The target is a PqqD family chaperone of lasso peptide biosynthesis, from Gammaproteobacteria. The site considered here spans several β-strands rich in hydrophobic residues, along with neighboring helices and loops.

Target sequence: MLNINKTIKRTEGIVEVVIDGELVMMSIENGAYYGLDTVASRVWELIEKPQTIKAICEQLLEEFDVTKEQCLEDIFTFLNSMDEQKVIDIVN

The binder is a nanobody (VHH) with this starting sequence: QVQLVESGGGVVQPGRSLRLSCAASGSNTSDYIMGWYRQAPGKQRELVASIFHGASMKNYADSVKGRFTISRDNSKNTMYLQMNSLKPEDTAVYYCYAFDSDDDDDLYKFGPAYWGQGTQVTVSS

A model of the two together, with the target as the first chain:
Amino acid sequence: MLNINKTIKRTEGIVEVVIDGELVMMSIENGAYYGLDTVASRVWELIEKPQTIKAICEQLLEEFDVTKEQCLEDIFTFLNSMDEQKVIDIVN
Amino acid sequence: QVQLVESGGGVVQPGRSLRLSCAASGSNTSDYIMGWYRQAPGKQRELVASIFHGASMKNYADSVKGRFTISRDNSKNTMYLQMNSLKPEDTAVYYCYAFDSDDDDDLYKFGPAYWGQGTQVTVSS
């Protein structure tokens, strides 16, 4: 179960492509691409270096008009999906 | 399923030109997003150029703007990278990639991506 103290980092080998201002990621290892919406793209930018979920949420709350509860719900949903796809690694 | 085969790499002196080709087979790729990335020894993979909306939209890495030109000949199902004014830092294995983008999908989308075996470009005196 994810919690705010977990640290998120990018899996190695992901190649990024910007199409019409949107970020698309490719995993050579997975043979797949992933398109990210605006909020998800911002999360991806924030984990260029490993970051805690708490830090990610704090930054998103400054940039987007969203409640803390909704922000955490959206972040956990997104990160669980990315973890399932092996696009991120969860580090303590 | 799509298979991509790169060609046109080689060893050249600084300031010279090369043209890379990426031939696609298995499906028509005229509507795919395609492009090139490269990887030098000990370096991370770097996006070089992309082409989409047929051949009407093109993006380039800052490091190659003005020197490299991406293009596509849909009648031959082939993408090209014209590399002019080559520099030693352009030395890398160059890979083409392709994926079929669906612009109307949900929060995020995923699907298969394809890439070739790579072609070596070496720029040295």

Residues are numbered sequentially along each chain, not by an antibody scheme. Each candidate adds binder mutations to the parent sequence, meaning the best design so far, and is compared with it. All structures and binding effects are model predictions, and experiments might show something different.

## Candidate 1: Y108D/P112R

In CDR3, Y108 lies against target L36, F78, S81 and M82 and hydrogen-bonds to S81, while P112 only grazes target G31, A32 and Y33. Y108D/P112R is predicted to impair binding, and no reliable complex emerges. Putting a carboxylate among mostly nonpolar residues is a plausible cost, though the arginine may contribute too.

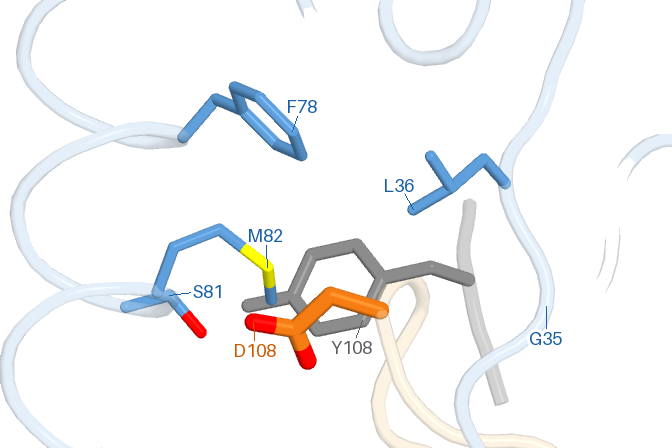
Y108D overlaid on the parent structure, with the old side chain gray, the new one orange, and target G35, L36, F78, S81 and M82 blue. Throughout, dashed lines are the polar contacts of just the one model drawn; a bond that most other predictions lack is treated as absent in the text.

## Candidate 2: I33V/Y97F

I33 in CDR1 contacts target I19, and Y97 in CDR3 contacts target M26. Together, I33V/Y97F is predicted to improve binding and becomes the parent sequence. V33 keeps its partner, while F97 adds target V17. Elsewhere, binder Y37 reaches target V15 and binder F99 reaches target I19. Shedding a methylene and a hydroxyl may let the hydrophobic surfaces settle closer, but neither mutation is tested alone.

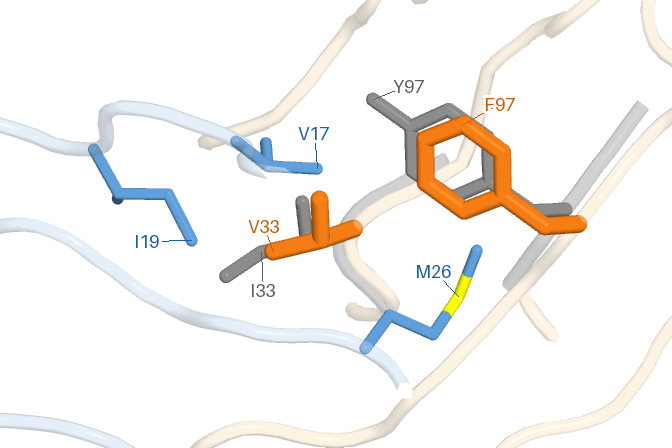
I33V/Y97F with target V17, I19 and M26.

## Candidate 3: Y108S/G111I

Y108 now rests on target A40, F78 and S81, and G111, also in CDR3, shares a backbone hydrogen bond with target Y33. Y108S/G111I is predicted to impair binding severely, leaving the binder without a dependable placement. Serine probably gives up the ring's packing, and isoleucine may crowd the closely paired backbones.

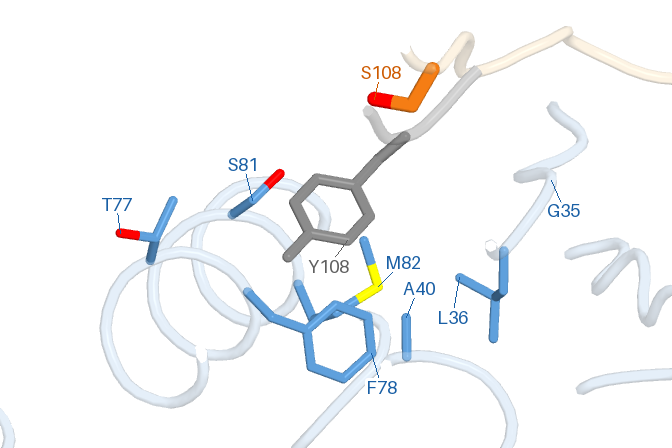
Y108S overlaid on the parent structure near target L36, A40, F78, S81 and M82.

## Candidate 4: P112G

P112G replaces the proline that skims target G31, A32 and Y33. This single mutation is predicted to impair binding greatly, and no bound arrangement is trustworthy. Such light contacts do not explain the loss. Glycine may instead loosen the chain between binder G111 and A113, both of which hydrogen-bond to the target backbone.

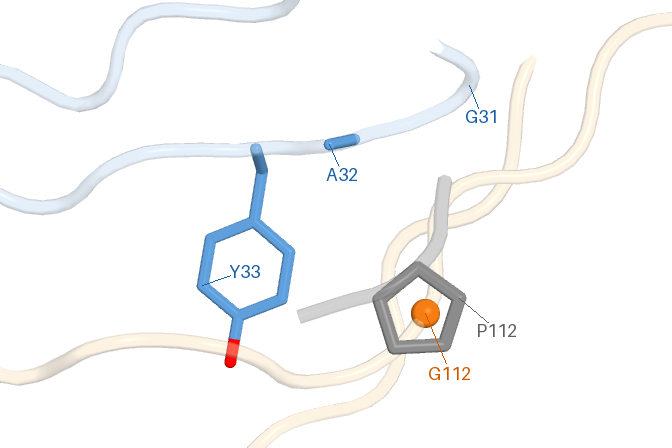
P112G overlaid on the parent structure beside target G31, A32 and Y33.

## Candidate 5: N59R/G111N

N59 in CDR2 hydrogen-bonds to the backbone of target V18, and G111 pairs with target Y33. Changing both through N59R/G111N is predicted to impair binding sharply, with no reliable view of the new contacts. Position 111 may have little room for a side chain, although arginine could also forfeit the CDR2 hydrogen bond.

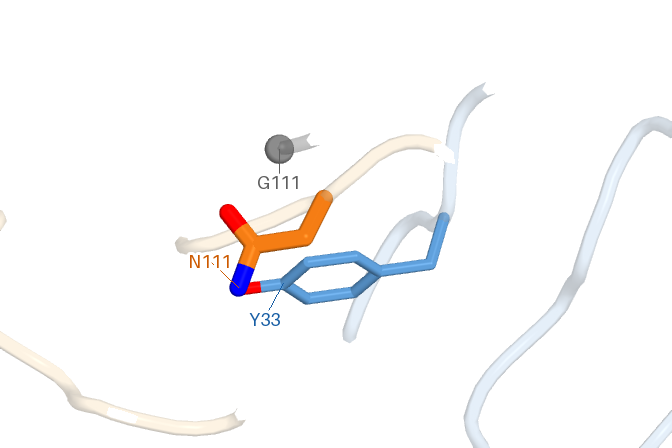
G111N overlaid on the parent structure next to target Y33.

## Candidate 6: F99W/K109Q

Within CDR3, F99 sits against target I19, V24 and Y33, while K109 makes a main-chain hydrogen bond with target G35. F99W/K109Q is predicted to impair binding. Q109 retains that bond, and W99 trades target I19 for V17 and M26. Binder M57 gains contact with target D20, but binder H53 loses its hydrogen bond there, and binder Y37 and L47 leave target V15. The larger indole may be shifting the whole interface, though its effect is not isolated.

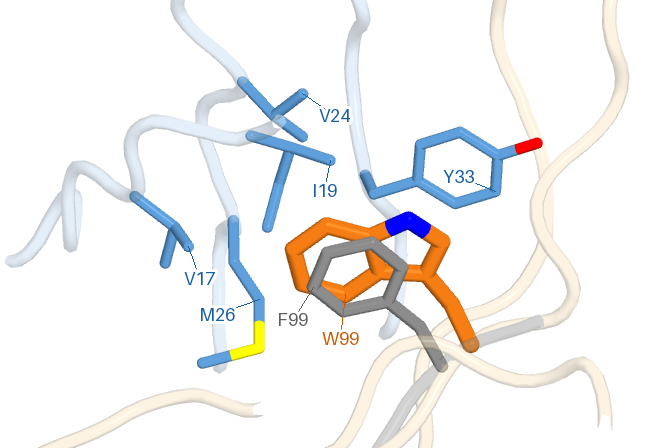
F99W among target V17, I19, V24, M26 and Y33.

## Candidate 7: F97N/A113V

F97 covers target V17 and M26. A113, late in CDR3, touches target M26 and A32 and pairs its backbone with target G31. F97N/A113V is predicted to impair binding heavily, and the complex cannot be modelled with confidence. An amide is a poor substitute for a ring on a nonpolar patch, and valine's branch next to the backbone may also fit badly.

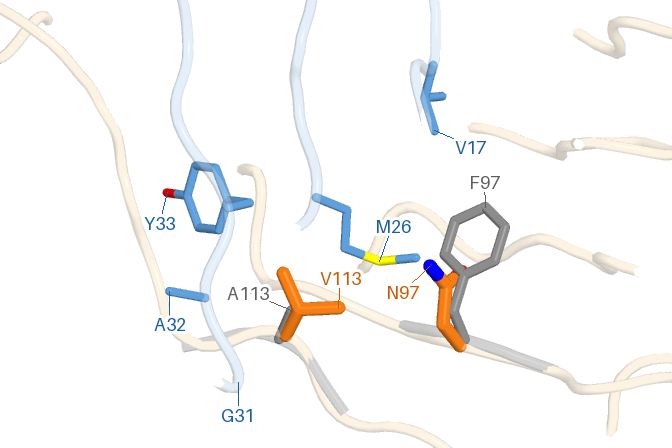
F97N/A113V overlaid on the parent structure with target V17, M26, G31, A32 and Y33.

## Candidate 8: A113L

A113L lengthens the side chain facing target M26 and A32, at the position bonded to target G31. Leucine is predicted to improve binding and joins the parent sequence. It keeps those interactions and adds packing against target I28 and G31. Fuller coverage of this hydrophobic patch apparently outweighs the contacts lost between binder Y37 and target V15 and between binder F99 and target I19.

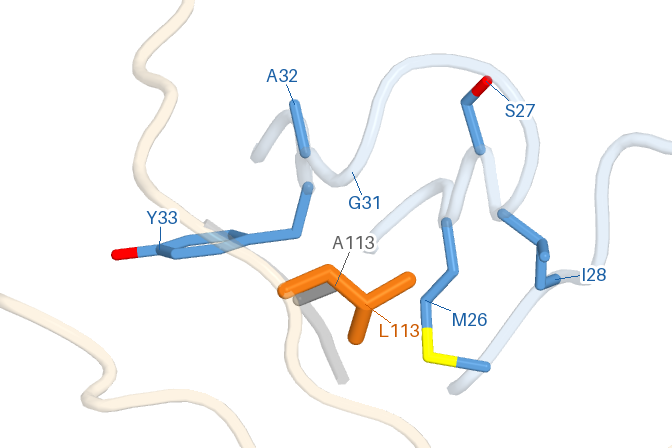
A113L with target M26, I28, G31 and A32.

## Candidate 9: Y108F/P112Y

Y108 contacts target F78, S81 and M82, with a hydrogen bond to S81, while P112 still brushes target G31, A32 and Y33. Y108F/P112Y is predicted to impair binding. F108 lies against target Y34 and L36 instead, and Y112 makes little contact. Binder H53 lets go of target D20, which binder M57 now touches. The tyrosine hydroxyl at 108 may help hold the ring by the target helix, but a change in backbone shape at 112 could also matter.

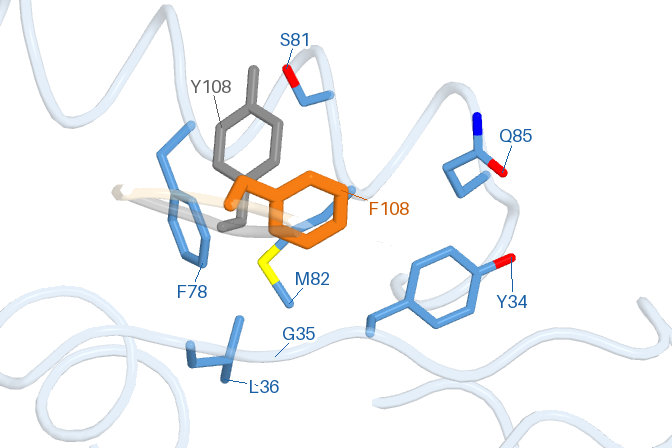
Y108F among target Y34, L36, F78, S81 and M82.

## Candidate 10: N59Y/L113D

N59 bonds to the backbone of target V18, and L113 nestles among target M26, I28, G31 and A32. The combination N59Y/L113D is predicted to impair binding drastically and yields no credible bound structure. Burying aspartate in a nonpolar patch is probably costly, and tyrosine may not reproduce the asparagine's hydrogen bond.

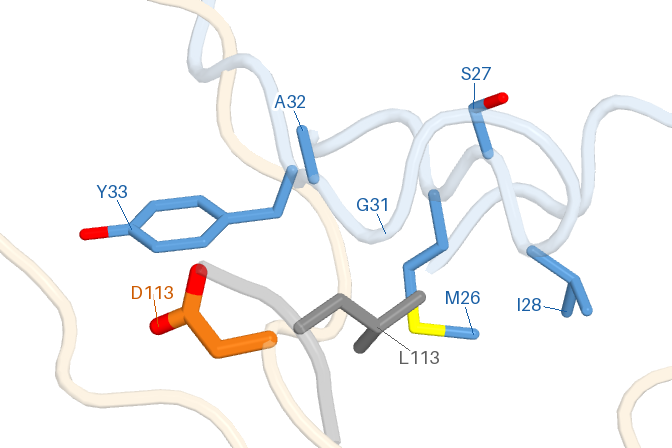
L113D overlaid on the parent structure near target M26, I28, G31 and A32.

## Candidate 11: F99N

The F99 ring rests on target V24, M26 and Y33. On its own, F99N is predicted to impair binding severely, and the binder's position becomes uncertain. A small polar amide presumably cannot cover this hydrophobic surface, and it gives up favorable interactions with water when buried.

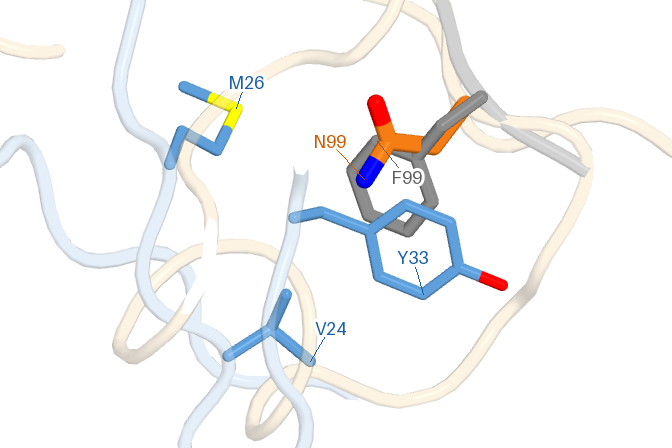
F99N overlaid on the parent structure against target V24, M26 and Y33.

## Candidate 12: L113I

L113I puts an isomer in place of the leucine touching target M26, I28, G31 and A32. Despite the similar size and hydrophobicity, it is predicted to impair binding greatly, with no dependable complex. Shape is the likely cause: isoleucine branches at the β-carbon, where bulk could disturb backbone pairing with target G31. The valine of candidate 7 shares this feature, whereas alanine and leucine do not.

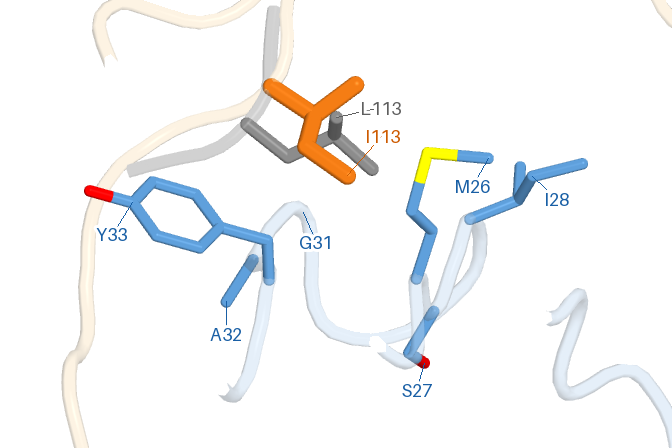
L113I beside target M26, I28, G31 and A32.

## Candidate 13: P112R/L113F

P112R/L113F changes both the proline skimming target G31, A32 and Y33 and the leucine seated by target M26 and I28. The pair is predicted to impair binding by a wide margin, and new contacts cannot be assigned. A rigid phenyl ring may be too bulky here, while arginine may restrain the backbone too little.

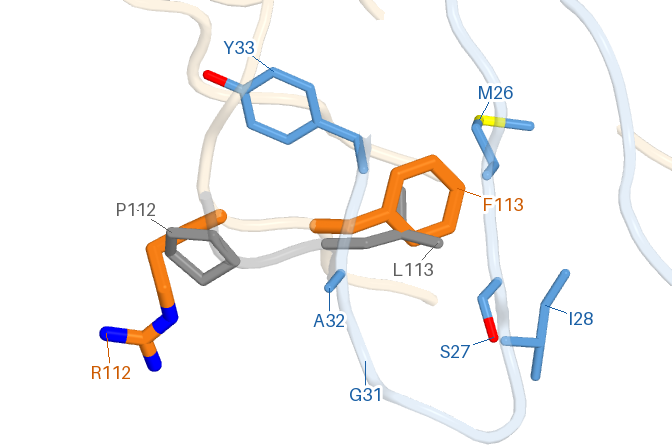
P112R/L113F overlaid on the parent structure with target M26, I28, G31, A32 and Y33.

## Candidate 14: S101W/F110M

In CDR3, S101 scarcely reaches target Y33, and F110 leans on target Y34. S101W/F110M is predicted to improve binding, and both mutations are carried forward. W101 spreads across target I19, V24, Y33 and G35, while M110 maintains the contact with Y34. The indole's added coverage is a likely source of the gain, though methionine's share is unknown.

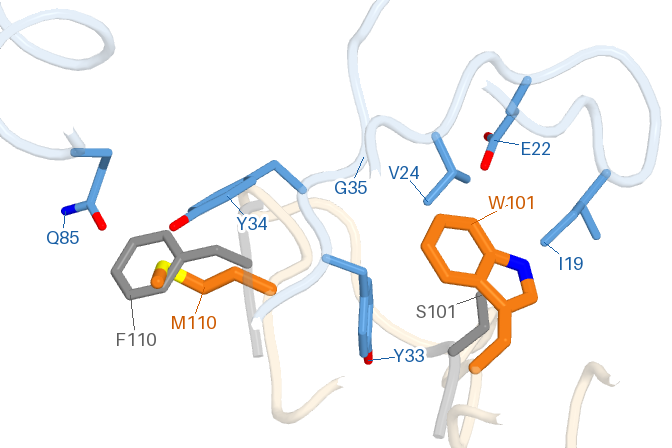
S101W/F110M with target I19, V24, Y33, Y34 and G35.

## Candidate 15: K109H/P112V

K109 engages target G35 through the backbone, and P112 lightly touches target G31, A32 and Y33. Introducing K109H/P112V is predicted to improve binding, so the parent sequence takes both. H109 preserves the backbone bond and adds packing with target Y33 and G35, whereas V112 stays peripheral. Binder W101 also reaches target E22, and binder M110 reaches target Q85. The flat imidazole may supply useful surface, while β-branched valine may retain a stiffness that glycine lacks. Their effects are not separated.

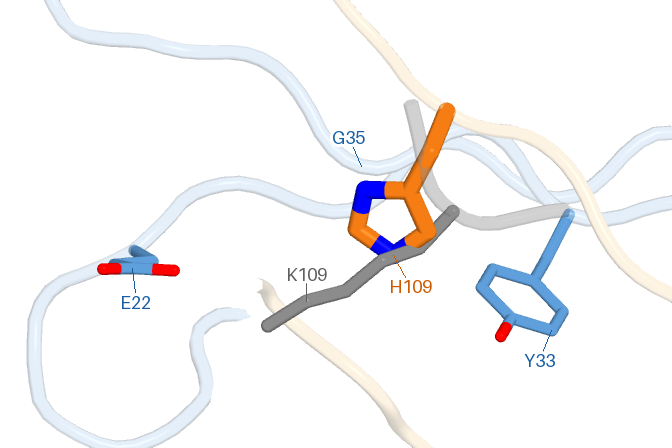
K109H near target E22, Y33 and G35.

## Candidate 16: S50A

S50 in CDR2 makes only glancing contact with target V17. S50A is predicted to leave binding essentially unchanged and is not kept. Alanine is equally marginal, suggesting that the hydroxyl matters little. Binder H53 regains target D20 as binder M57 loses it, and binder F97 and F99 lose target V17 and I19, respectively.

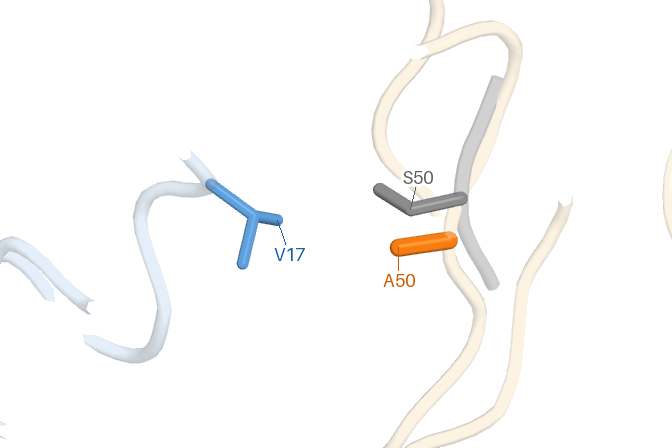
S50A next to target V17.

## Candidate 17: F99W/M110T

F99 contacts target I19, V24, M26 and Y33, while M110 contacts target Y34 and Q85. F99W/M110T is predicted to impair binding strongly, with no reliable bound arrangement. As in candidate 6, tryptophan may be too large at 99, and threonine may be too short to replace methionine's packing.

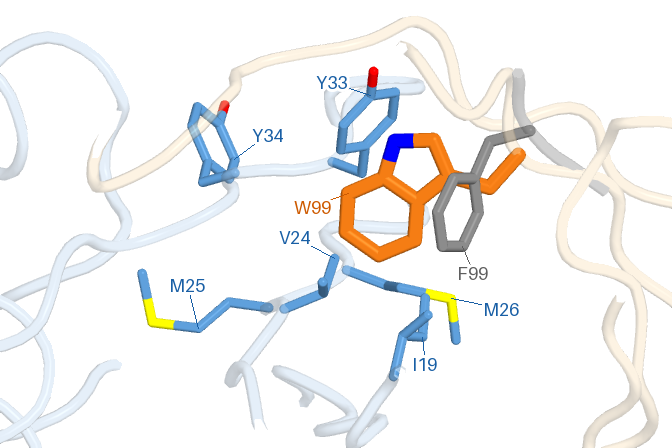
F99W overlaid on the parent structure among target I19, V24, M26, Y33 and Y34.

## What the target asks of a binder

The best design overall is candidate 15, which carries I33V/Y97F/S101W/K109H/F110M/P112V/A113L and is predicted to bind far better than the start, with a confidently modelled interface.

Final sequence: QVQLVESGGGVVQPGRSLRLSCAASGSNTSDYVMGWYRQAPGKQRELVASIFHGASMKNYADSVKGRFTISRDNSKNTMYLQMNSLKPEDTAVYYCFAFDWDDDDDLYHMGVLYWGQGTQVTVSS

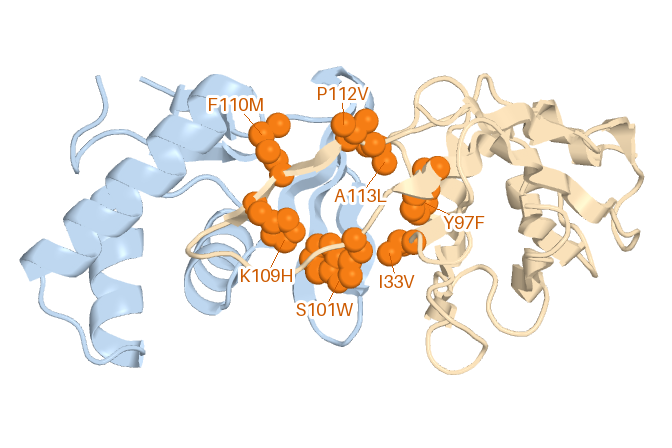
The whole final complex, with the target pale blue, the binder pale orange and side chains that differ from the start as orange spheres.

The predictions favor a CDR3 that runs along the target like an extra strand, pairing the backbones of binder L107, H109, G111 and L113 with target D37, G35, Y33 and G31. Glycine at 111 and proline or valine at 112 appear to suit this geometry.

Around that backbone, they favor hydrophobic side chains of particular shapes. Binder F97, F99 and W101 cover the surface formed by target V17, I19, V24, M26 and Y33. Leucine at 113 reaches target M26 and I28, tyrosine at 108 meets the helix bearing target F78, S81 and M82, and methionine or phenylalanine at 110 lies on target Y34. Outside CDR3, binder V33, L47 and F52 extend the nonpolar contact, binder N59 hydrogen-bonds to target V18, and binder R45, never varied, forms a salt bridge with target E29.

The clearest changes to avoid, each tested alone, are asparagine at 99, glycine at 112 and β-branched isoleucine at 113. With less certainty, paired mutations also argue against small polar or charged residues at 97, 108, 110 and 113, a side chain at 111, and oversized rings at 99 or 113.